The target is a DNA-binding MarR family transcriptional regulator from Actinomycetes.

Target sequence: MAEDEQDAPASPTWLLRRLQTAMSDAEAAMARRLQIGPTDLAAMTHLTFAPEPIGPRELSGRLGITPGATTELVDRLERAGHLERRRDTHDRRRVQLHPSEATLAEVAGELSPLLRALDAAATGLDAHDRAVVAGYLGDVLAAYEGFAAQ

Starting binder sequence: MSPVDELIELAEEAPEGSWEARFVAAKLLSVARRRNGDRLSDEDREELERFAEEGNPMAIVDFLRSL

All structures, and all gains or losses in binding, are computed rather than measured.

## E49K

Problem: The binder's E49, in helix 3, only grazes the target's P51. Would E49K strengthen how the binder grips the target?

Solution: Yes, it is predicted to strengthen binding and becomes the best design so far. K49 forms a salt bridge with the target's E52. Swapping a negative charge for a positive one probably suits this acidic loop, even though the binder's E46 now also lies near E52.

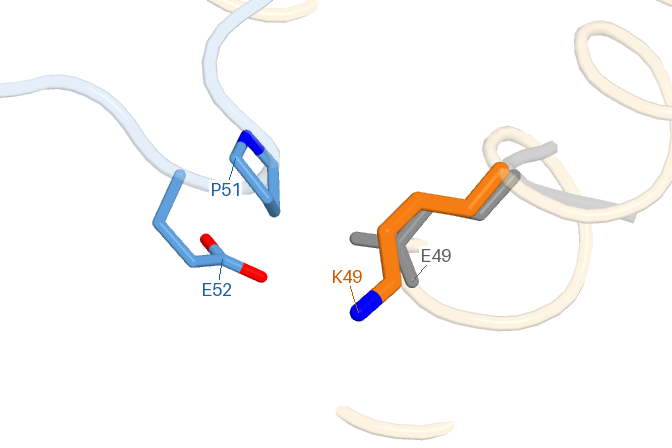
E49K beside the target's P51 and E52, with the old side chain gray, the new one orange and target residues blue. The close-ups each come from a single predicted structure, whose polar contacts are dashed; the description keeps to bonds found in a majority of the models.

## E6D/L7M/L10H

Problem: In binder helix 1, E6 brushes the target's A105, L7 rests on L104 and A105, and L10 on A108. What's the binding verdict on E6D/L7M/L10H?

Solution: Unfavorable: much weaker predicted binding. D6 has no steady contact, M7 keeps leucine's partners, and H10 shifts to the target's G109 and S112. Poorer nonpolar packing may be responsible, but no single mutation can be blamed.

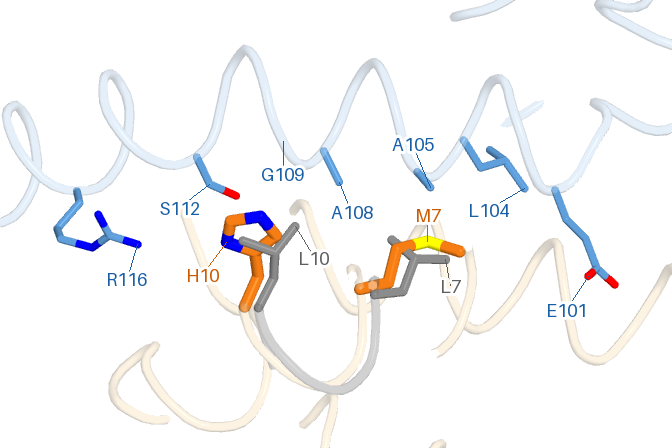
L7M and L10H along the target's L104, A105, A108, G109 and S112.

## L10F

Problem: The binder's L10 sits against the target's small A108. Does L10F give better affinity than the best design so far?

Solution: No, predicted affinity is poorer. F10 touches the target's A108, G109 and S112, while the binder's E20 stops packing on S112. A rigid ring may fit this shallow surface awkwardly despite reaching more of it.

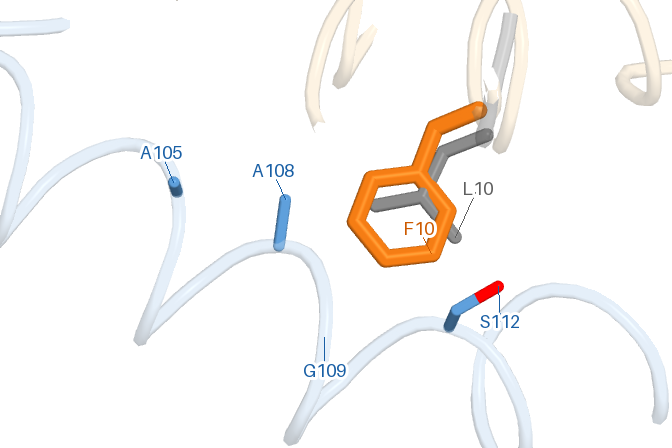
L10F near the target's A108, G109 and S112.

## L10R

Problem: Would L10R, which puts a charged binder residue where leucine meets the target's A108, strengthen the grip?

Solution: No, predicted binding stays roughly where it was, and leucine remains. R10 lies on the target's A108 and G109, near the like-charged R116. Its flexible stem may substitute for leucine where a ring cannot. The binder's E20 again loses its S112 packing, so that loss alone hardly explains the L10F result.

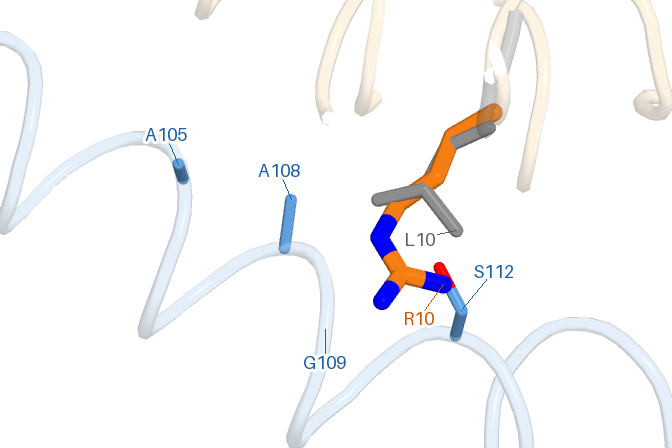
L10R near the target's A108, G109 and S112.

## E6R/L7H/R34M

Problem: The binder's E6 skims the target's A105, and L7 covers L104 and A105. R34, in binder helix 2, forms salt bridges with the target's E84 and E101, leans on H98 and hydrogen-bonds through its backbone to R86. What's the verdict on E6R/L7H/R34M?

Solution: Unfavorable: far weaker predicted binding, with no reliable placement of the binder. Losing both a nonpolar contact and two salt bridges is a plausible cause, though their shares cannot be separated.

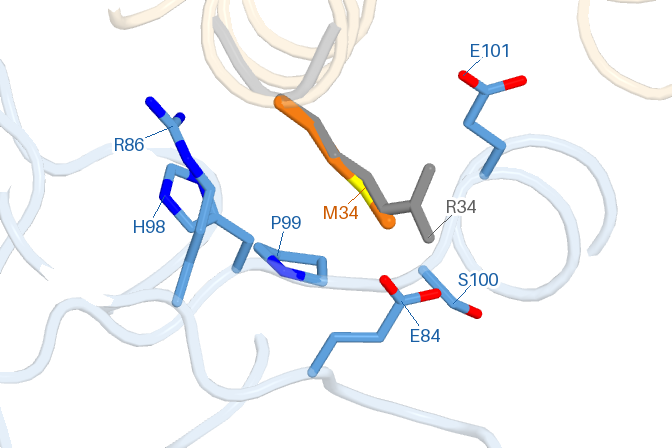
R34M among the target's E84, R86, H98 and E101.

## L7M/A26L/R45M

Problem: The binder's L7 contacts the target's L104 and A105, A26 sits against F49, and R45 pairs with E52. Does L7M/A26L/R45M improve affinity?

Solution: No, predicted affinity is far poorer, and the binder's position becomes uncertain. L26 might crowd the target's F49, and M45 cannot form a salt bridge. L7M has now appeared in two losing variants, but never alone.

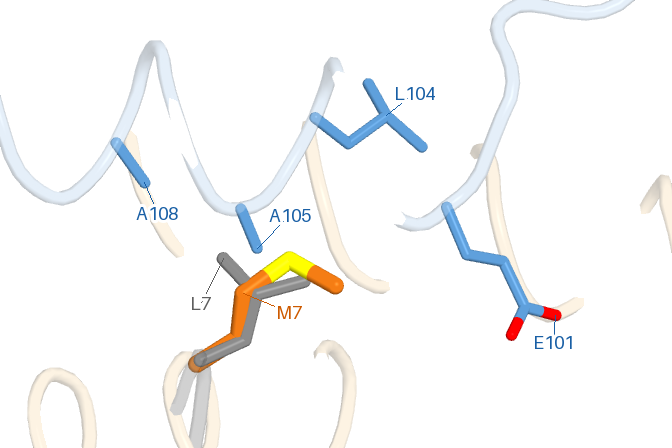
L7M near the target's L104, A105 and A108.

## L7V

Problem: Would L7V, shortening the binder side chain that rests on the target's L104 and A105, tighten the grip?

Solution: No, the predicted grip weakens sharply, and no dependable bound arrangement emerges. Valine is nonpolar too, but has less reach and is less suited to helices. Leucine's particular shape appears to matter.

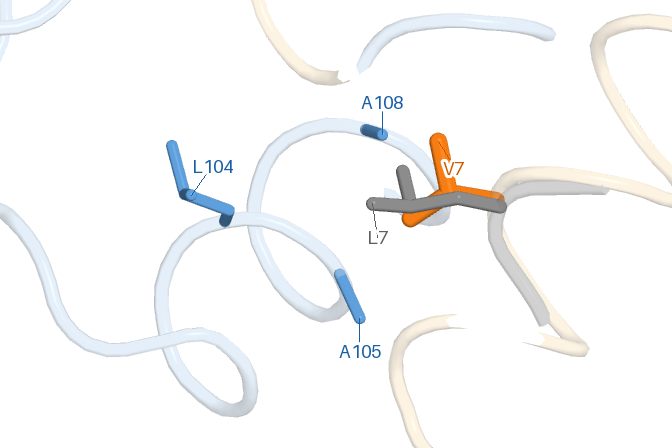
L7V beside the target's L104, A105 and A108.

## L10R/E20D/R33V

Problem: The binder's L10 touches the target's A108. E20 packs against S112, forms a salt bridge with R116 and makes a backbone hydrogen bond to D119. R33 hydrogen-bonds to the target's backbone at A50 and P51 and lies on P53. What's the verdict on L10R/E20D/R33V?

Solution: Unfavorable: much weaker predicted binding. R10 sits as it did alone, and D20 keeps the links to R116 and D119 while hydrogen-bonding to S112. V33 retains only P53. Since L10R alone is neutral, suspicion falls on the other mutations or the combination, perhaps through position 33's lost hydrogen bonds.

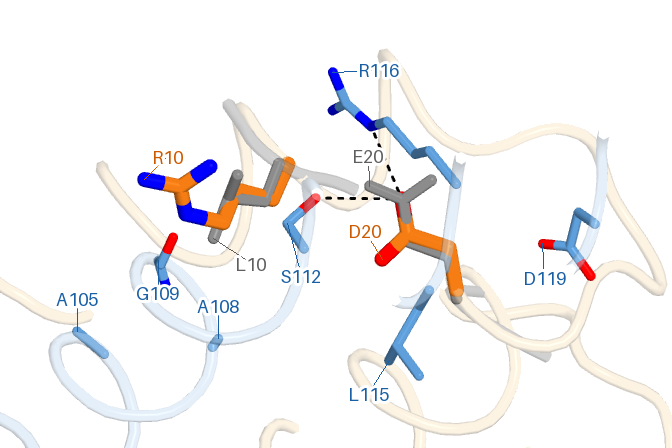
L10R and E20D along the target's A108, G109, S112, R116 and D119.

## W19L

Problem: W19, early in binder helix 2, packs against the target's L115 and L118, and its backbone hydrogen-bonds to D119. Does W19L improve affinity?

Solution: Yes, predicted affinity is better, and W19L joins E49K in the best design so far. L19 keeps all three contacts. The smaller side chain may nestle more easily against the target's leucines. The binder's E20 also moves away from the like-charged D119, although E20 and K27 each lose a packing contact.

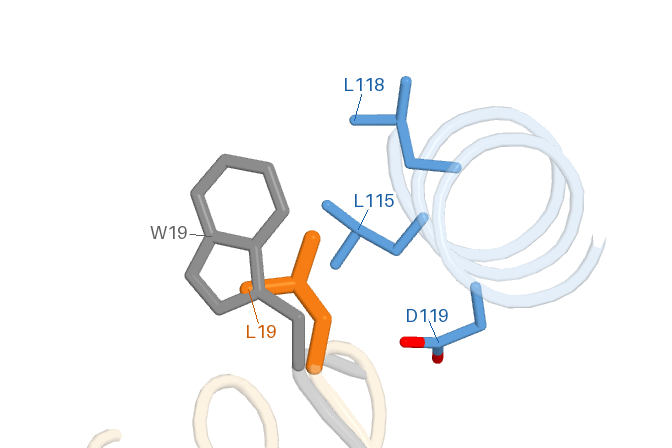
W19L against the target's L115, L118 and D119.

## R34E

Problem: The binder's R34 pairs with the target's E84 and E101 while lying close to the positive R86. Would reversing its charge with R34E strengthen the grip?

Solution: No, the modelled grip is far weaker. E34 gains a salt bridge with R86 but faces both glutamates with the same charge. Repulsion from two former partners probably outweighs attraction to one new one.

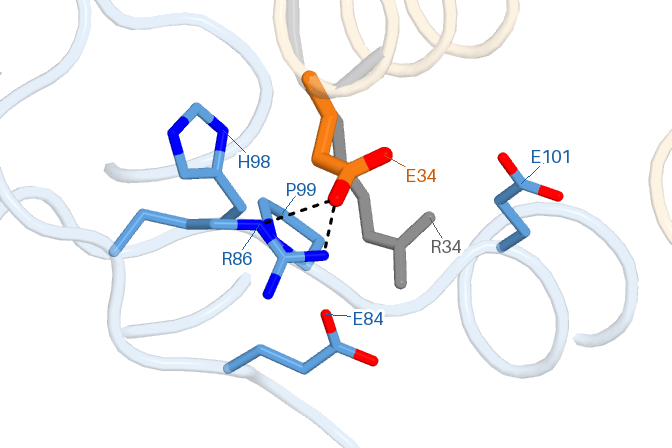
R34E among the target's E84, R86, H98 and E101.

## R35N

Problem: The binder's R35 also forms a salt bridge with the target's E101. What's the verdict on R35N?

Solution: Unfavorable: weaker predicted binding. N35 hydrogen-bonds to E101, and the binder's V31 no longer packs against that residue. A neutral hydrogen bond seems an incomplete substitute for the charge pair.

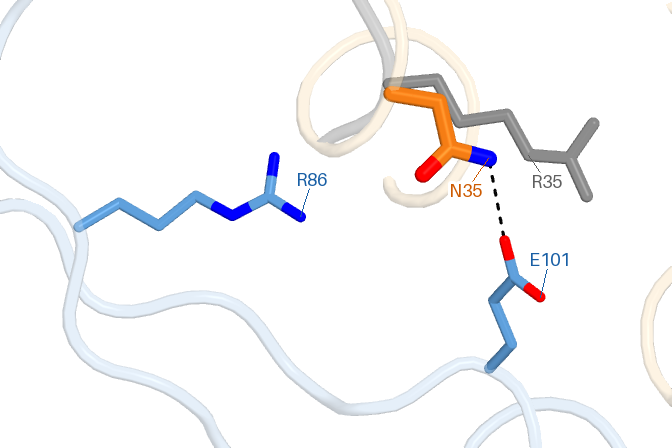
R35N near the target's R86 and E101.

## D38E

Problem: The binder's D38 touches the target's T89 and hydrogen-bonds to its side chain and backbone, near the negative D88. Does D38E improve affinity?

Solution: No, predicted affinity is about equal, so D38 stays. E38 keeps the packing and side-chain hydrogen bond, gives up the backbone bond and moves clear of D88. The loss and the relief may cancel.

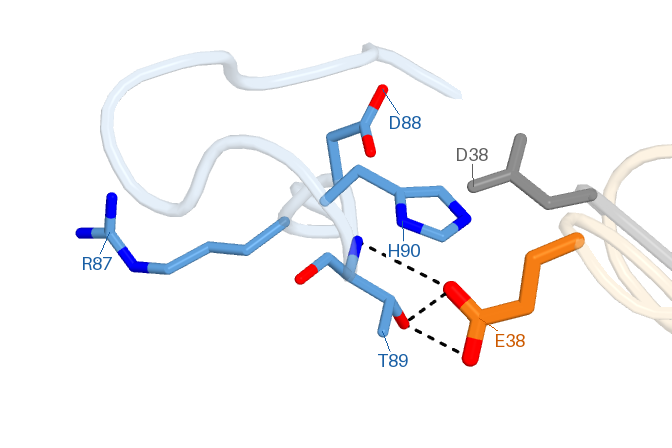
D38E beside the target's loop around D88 and T89.

## R35E

Problem: Would R35E, which reverses the binder charge paired with the target's E101, strengthen the grip?

Solution: No, the predicted grip is much weaker. E35 touches E101, placing negative charges together, and the binder's D38 loses its bond to the T89 backbone. Arginine over asparagine over glutamate is the order expected if attraction to E101 matters.

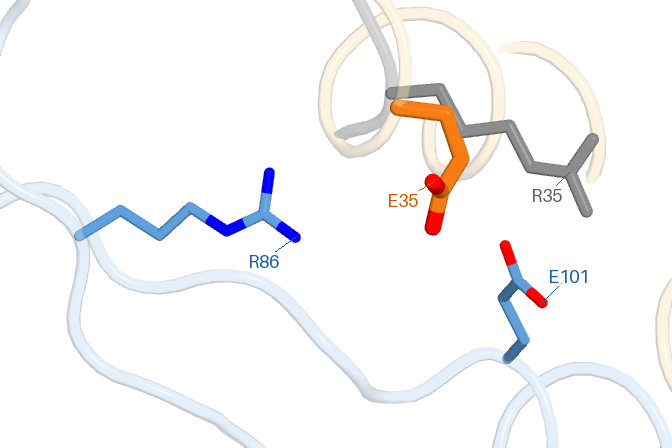
R35E near the target's R86 and E101.

## L7N

Problem: The binder's L7 covers the target's L104 and A105. What's the verdict on L7N?

Solution: Unfavorable: far weaker predicted binding, and the binder cannot be placed with confidence. Asparagine is close to leucine in size, but its polar amide is probably a poor partner for these nonpolar side chains.

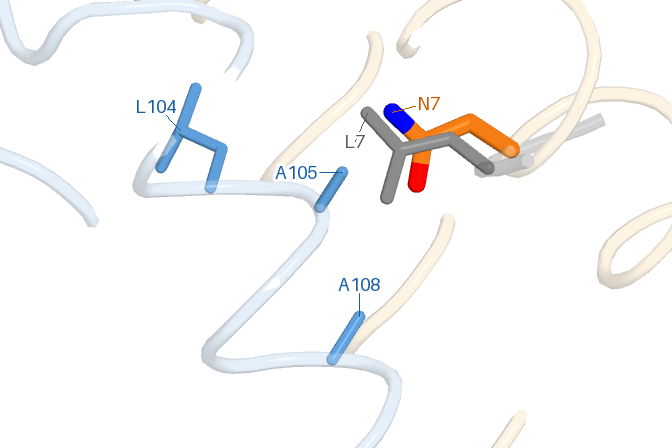
L7N beside the target's L104, A105 and A108.

## R33Y

Problem: The binder's R33 hydrogen-bonds to the target's backbone at A50 and P51 and lies across E52 and P53. Does R33Y improve affinity?

Solution: Yes, predicted affinity is better, and R33Y enters the best design so far. Y33 keeps the P51 bond and the packing on E52 and P53. The binder's K49 now also packs against P51 and E52, and R34 bonds to the target's P99 backbone. Tyrosine likely suits this proline-rich loop by offering both a flat ring and a hydrogen-bond donor.

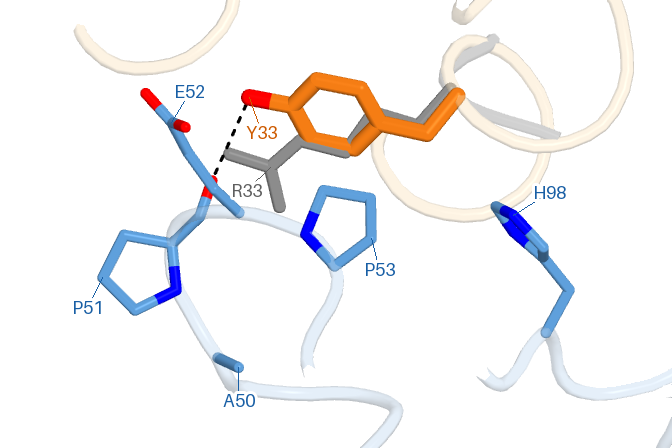
R33Y against the target's A50, P51, E52 and P53.

## A21G/K27T/S30N

Problem: In binder helix 2, A21 has no lasting target contact, K27 lies on the target's L104, V107 and A108, and S30 touches L104. Would A21G/K27T/S30N strengthen the grip?

Solution: Yes, predicted binding strengthens, and all three mutations carry forward. G21 remains out of contact, and T27 touches only L104. N30 hydrogen-bonds to the target's T48 backbone and packs against T48 and P99, while the binder's F23 gains contact with V107 and A108. The new bond and room for F23 may both help, but no mutation is tested separately.

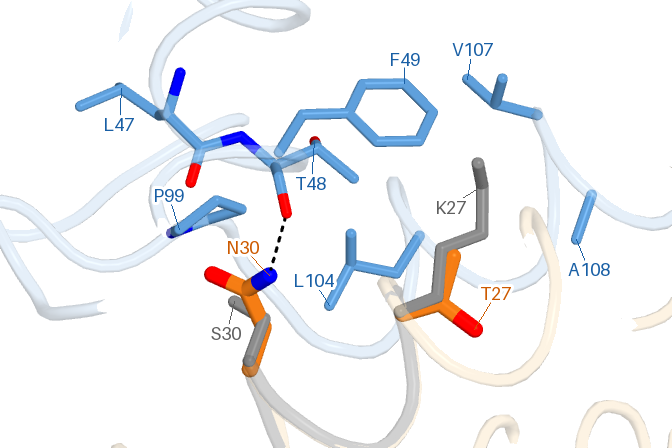
K27T and S30N near the target's T48, P99, L104, V107 and A108.

## L7P

Problem: What's the verdict on L7P, which places proline in binder helix 1 where leucine meets the target's L104 and A105?

Solution: Unfavorable: much weaker predicted binding, despite added contacts from the binder's L10, N30 and R34. P7 touches A105 but misses L104. As with valine and asparagine, leucine's nonpolar reach is probably missed, and proline may also distort the helix.

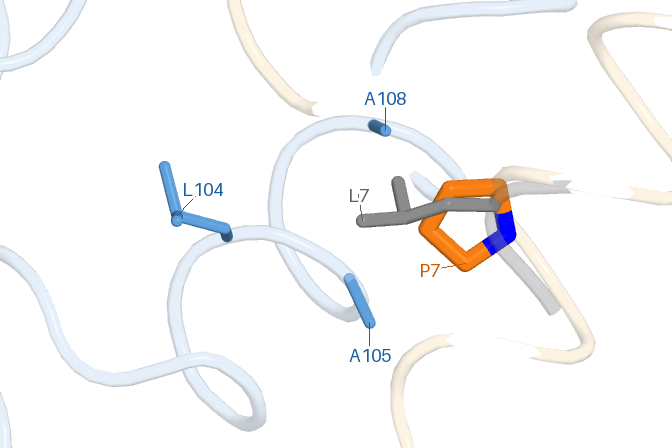
L7P beside the target's L104, A105 and A108.

## E6R

Problem: The binder's E6 makes only glancing contact with the target's A105. Does E6R alone improve affinity?

Solution: No, predicted affinity is about equal, and E6 stays. R6 packs against A105 but finds no charged partner. This tolerance suggests that the loss with E6R/L7H/R34M comes mainly from the other two mutations.

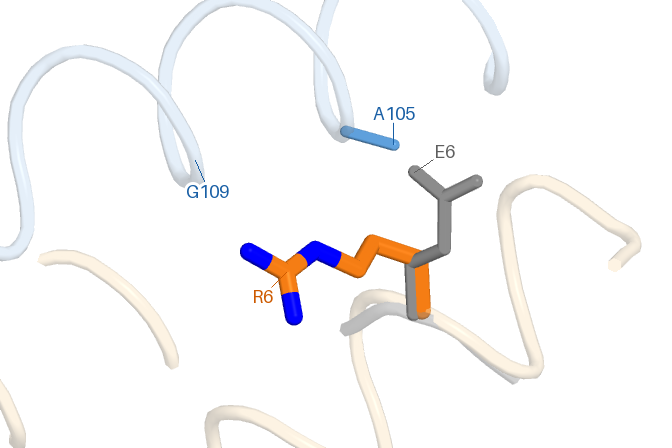
E6R near the target's A105 and G109.

## What this target wants

The best design overall carries W19L/A21G/K27T/S30N/R33Y/E49K and is predicted to bind far better than the starting binder.

Final binder sequence: MSPVDELIELAEEAPEGSLEGRFVAATLLNVAYRRNGDRLSDEDREELKRFAEEGNPMAIVDFLRSL

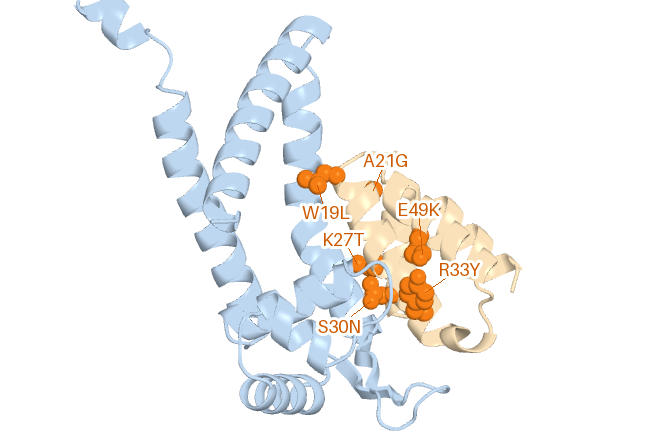
The final complex, with the target pale blue, the binder pale orange and side chains that differ from the start as orange spheres.

Along the target's helix from L104 to L118, the predictions favor well-fitted nonpolar side chains: leucine at binder positions 7 and 19, and leucine or arginine rather than phenylalanine at 10. The binder's F23, never mutated, sits among the target's F49, V107, A108, L111 and L115, while E20 pairs with R116.

Facing the target's acidic residues, they favor positive charge: binder R34 for E84 and E101, R35 for E101, and K49 for E52. They also favor tyrosine at binder position 33, against the P51–P53 loop, and G21, T27 and N30 as a set. Positions 6 and 38 tolerate the single mutations tried.

The changes to avoid, by these predictions, are a shorter, polar or helix-breaking residue at binder position 7, a negative charge at 34 or 35, and loss of the positive charge at 35.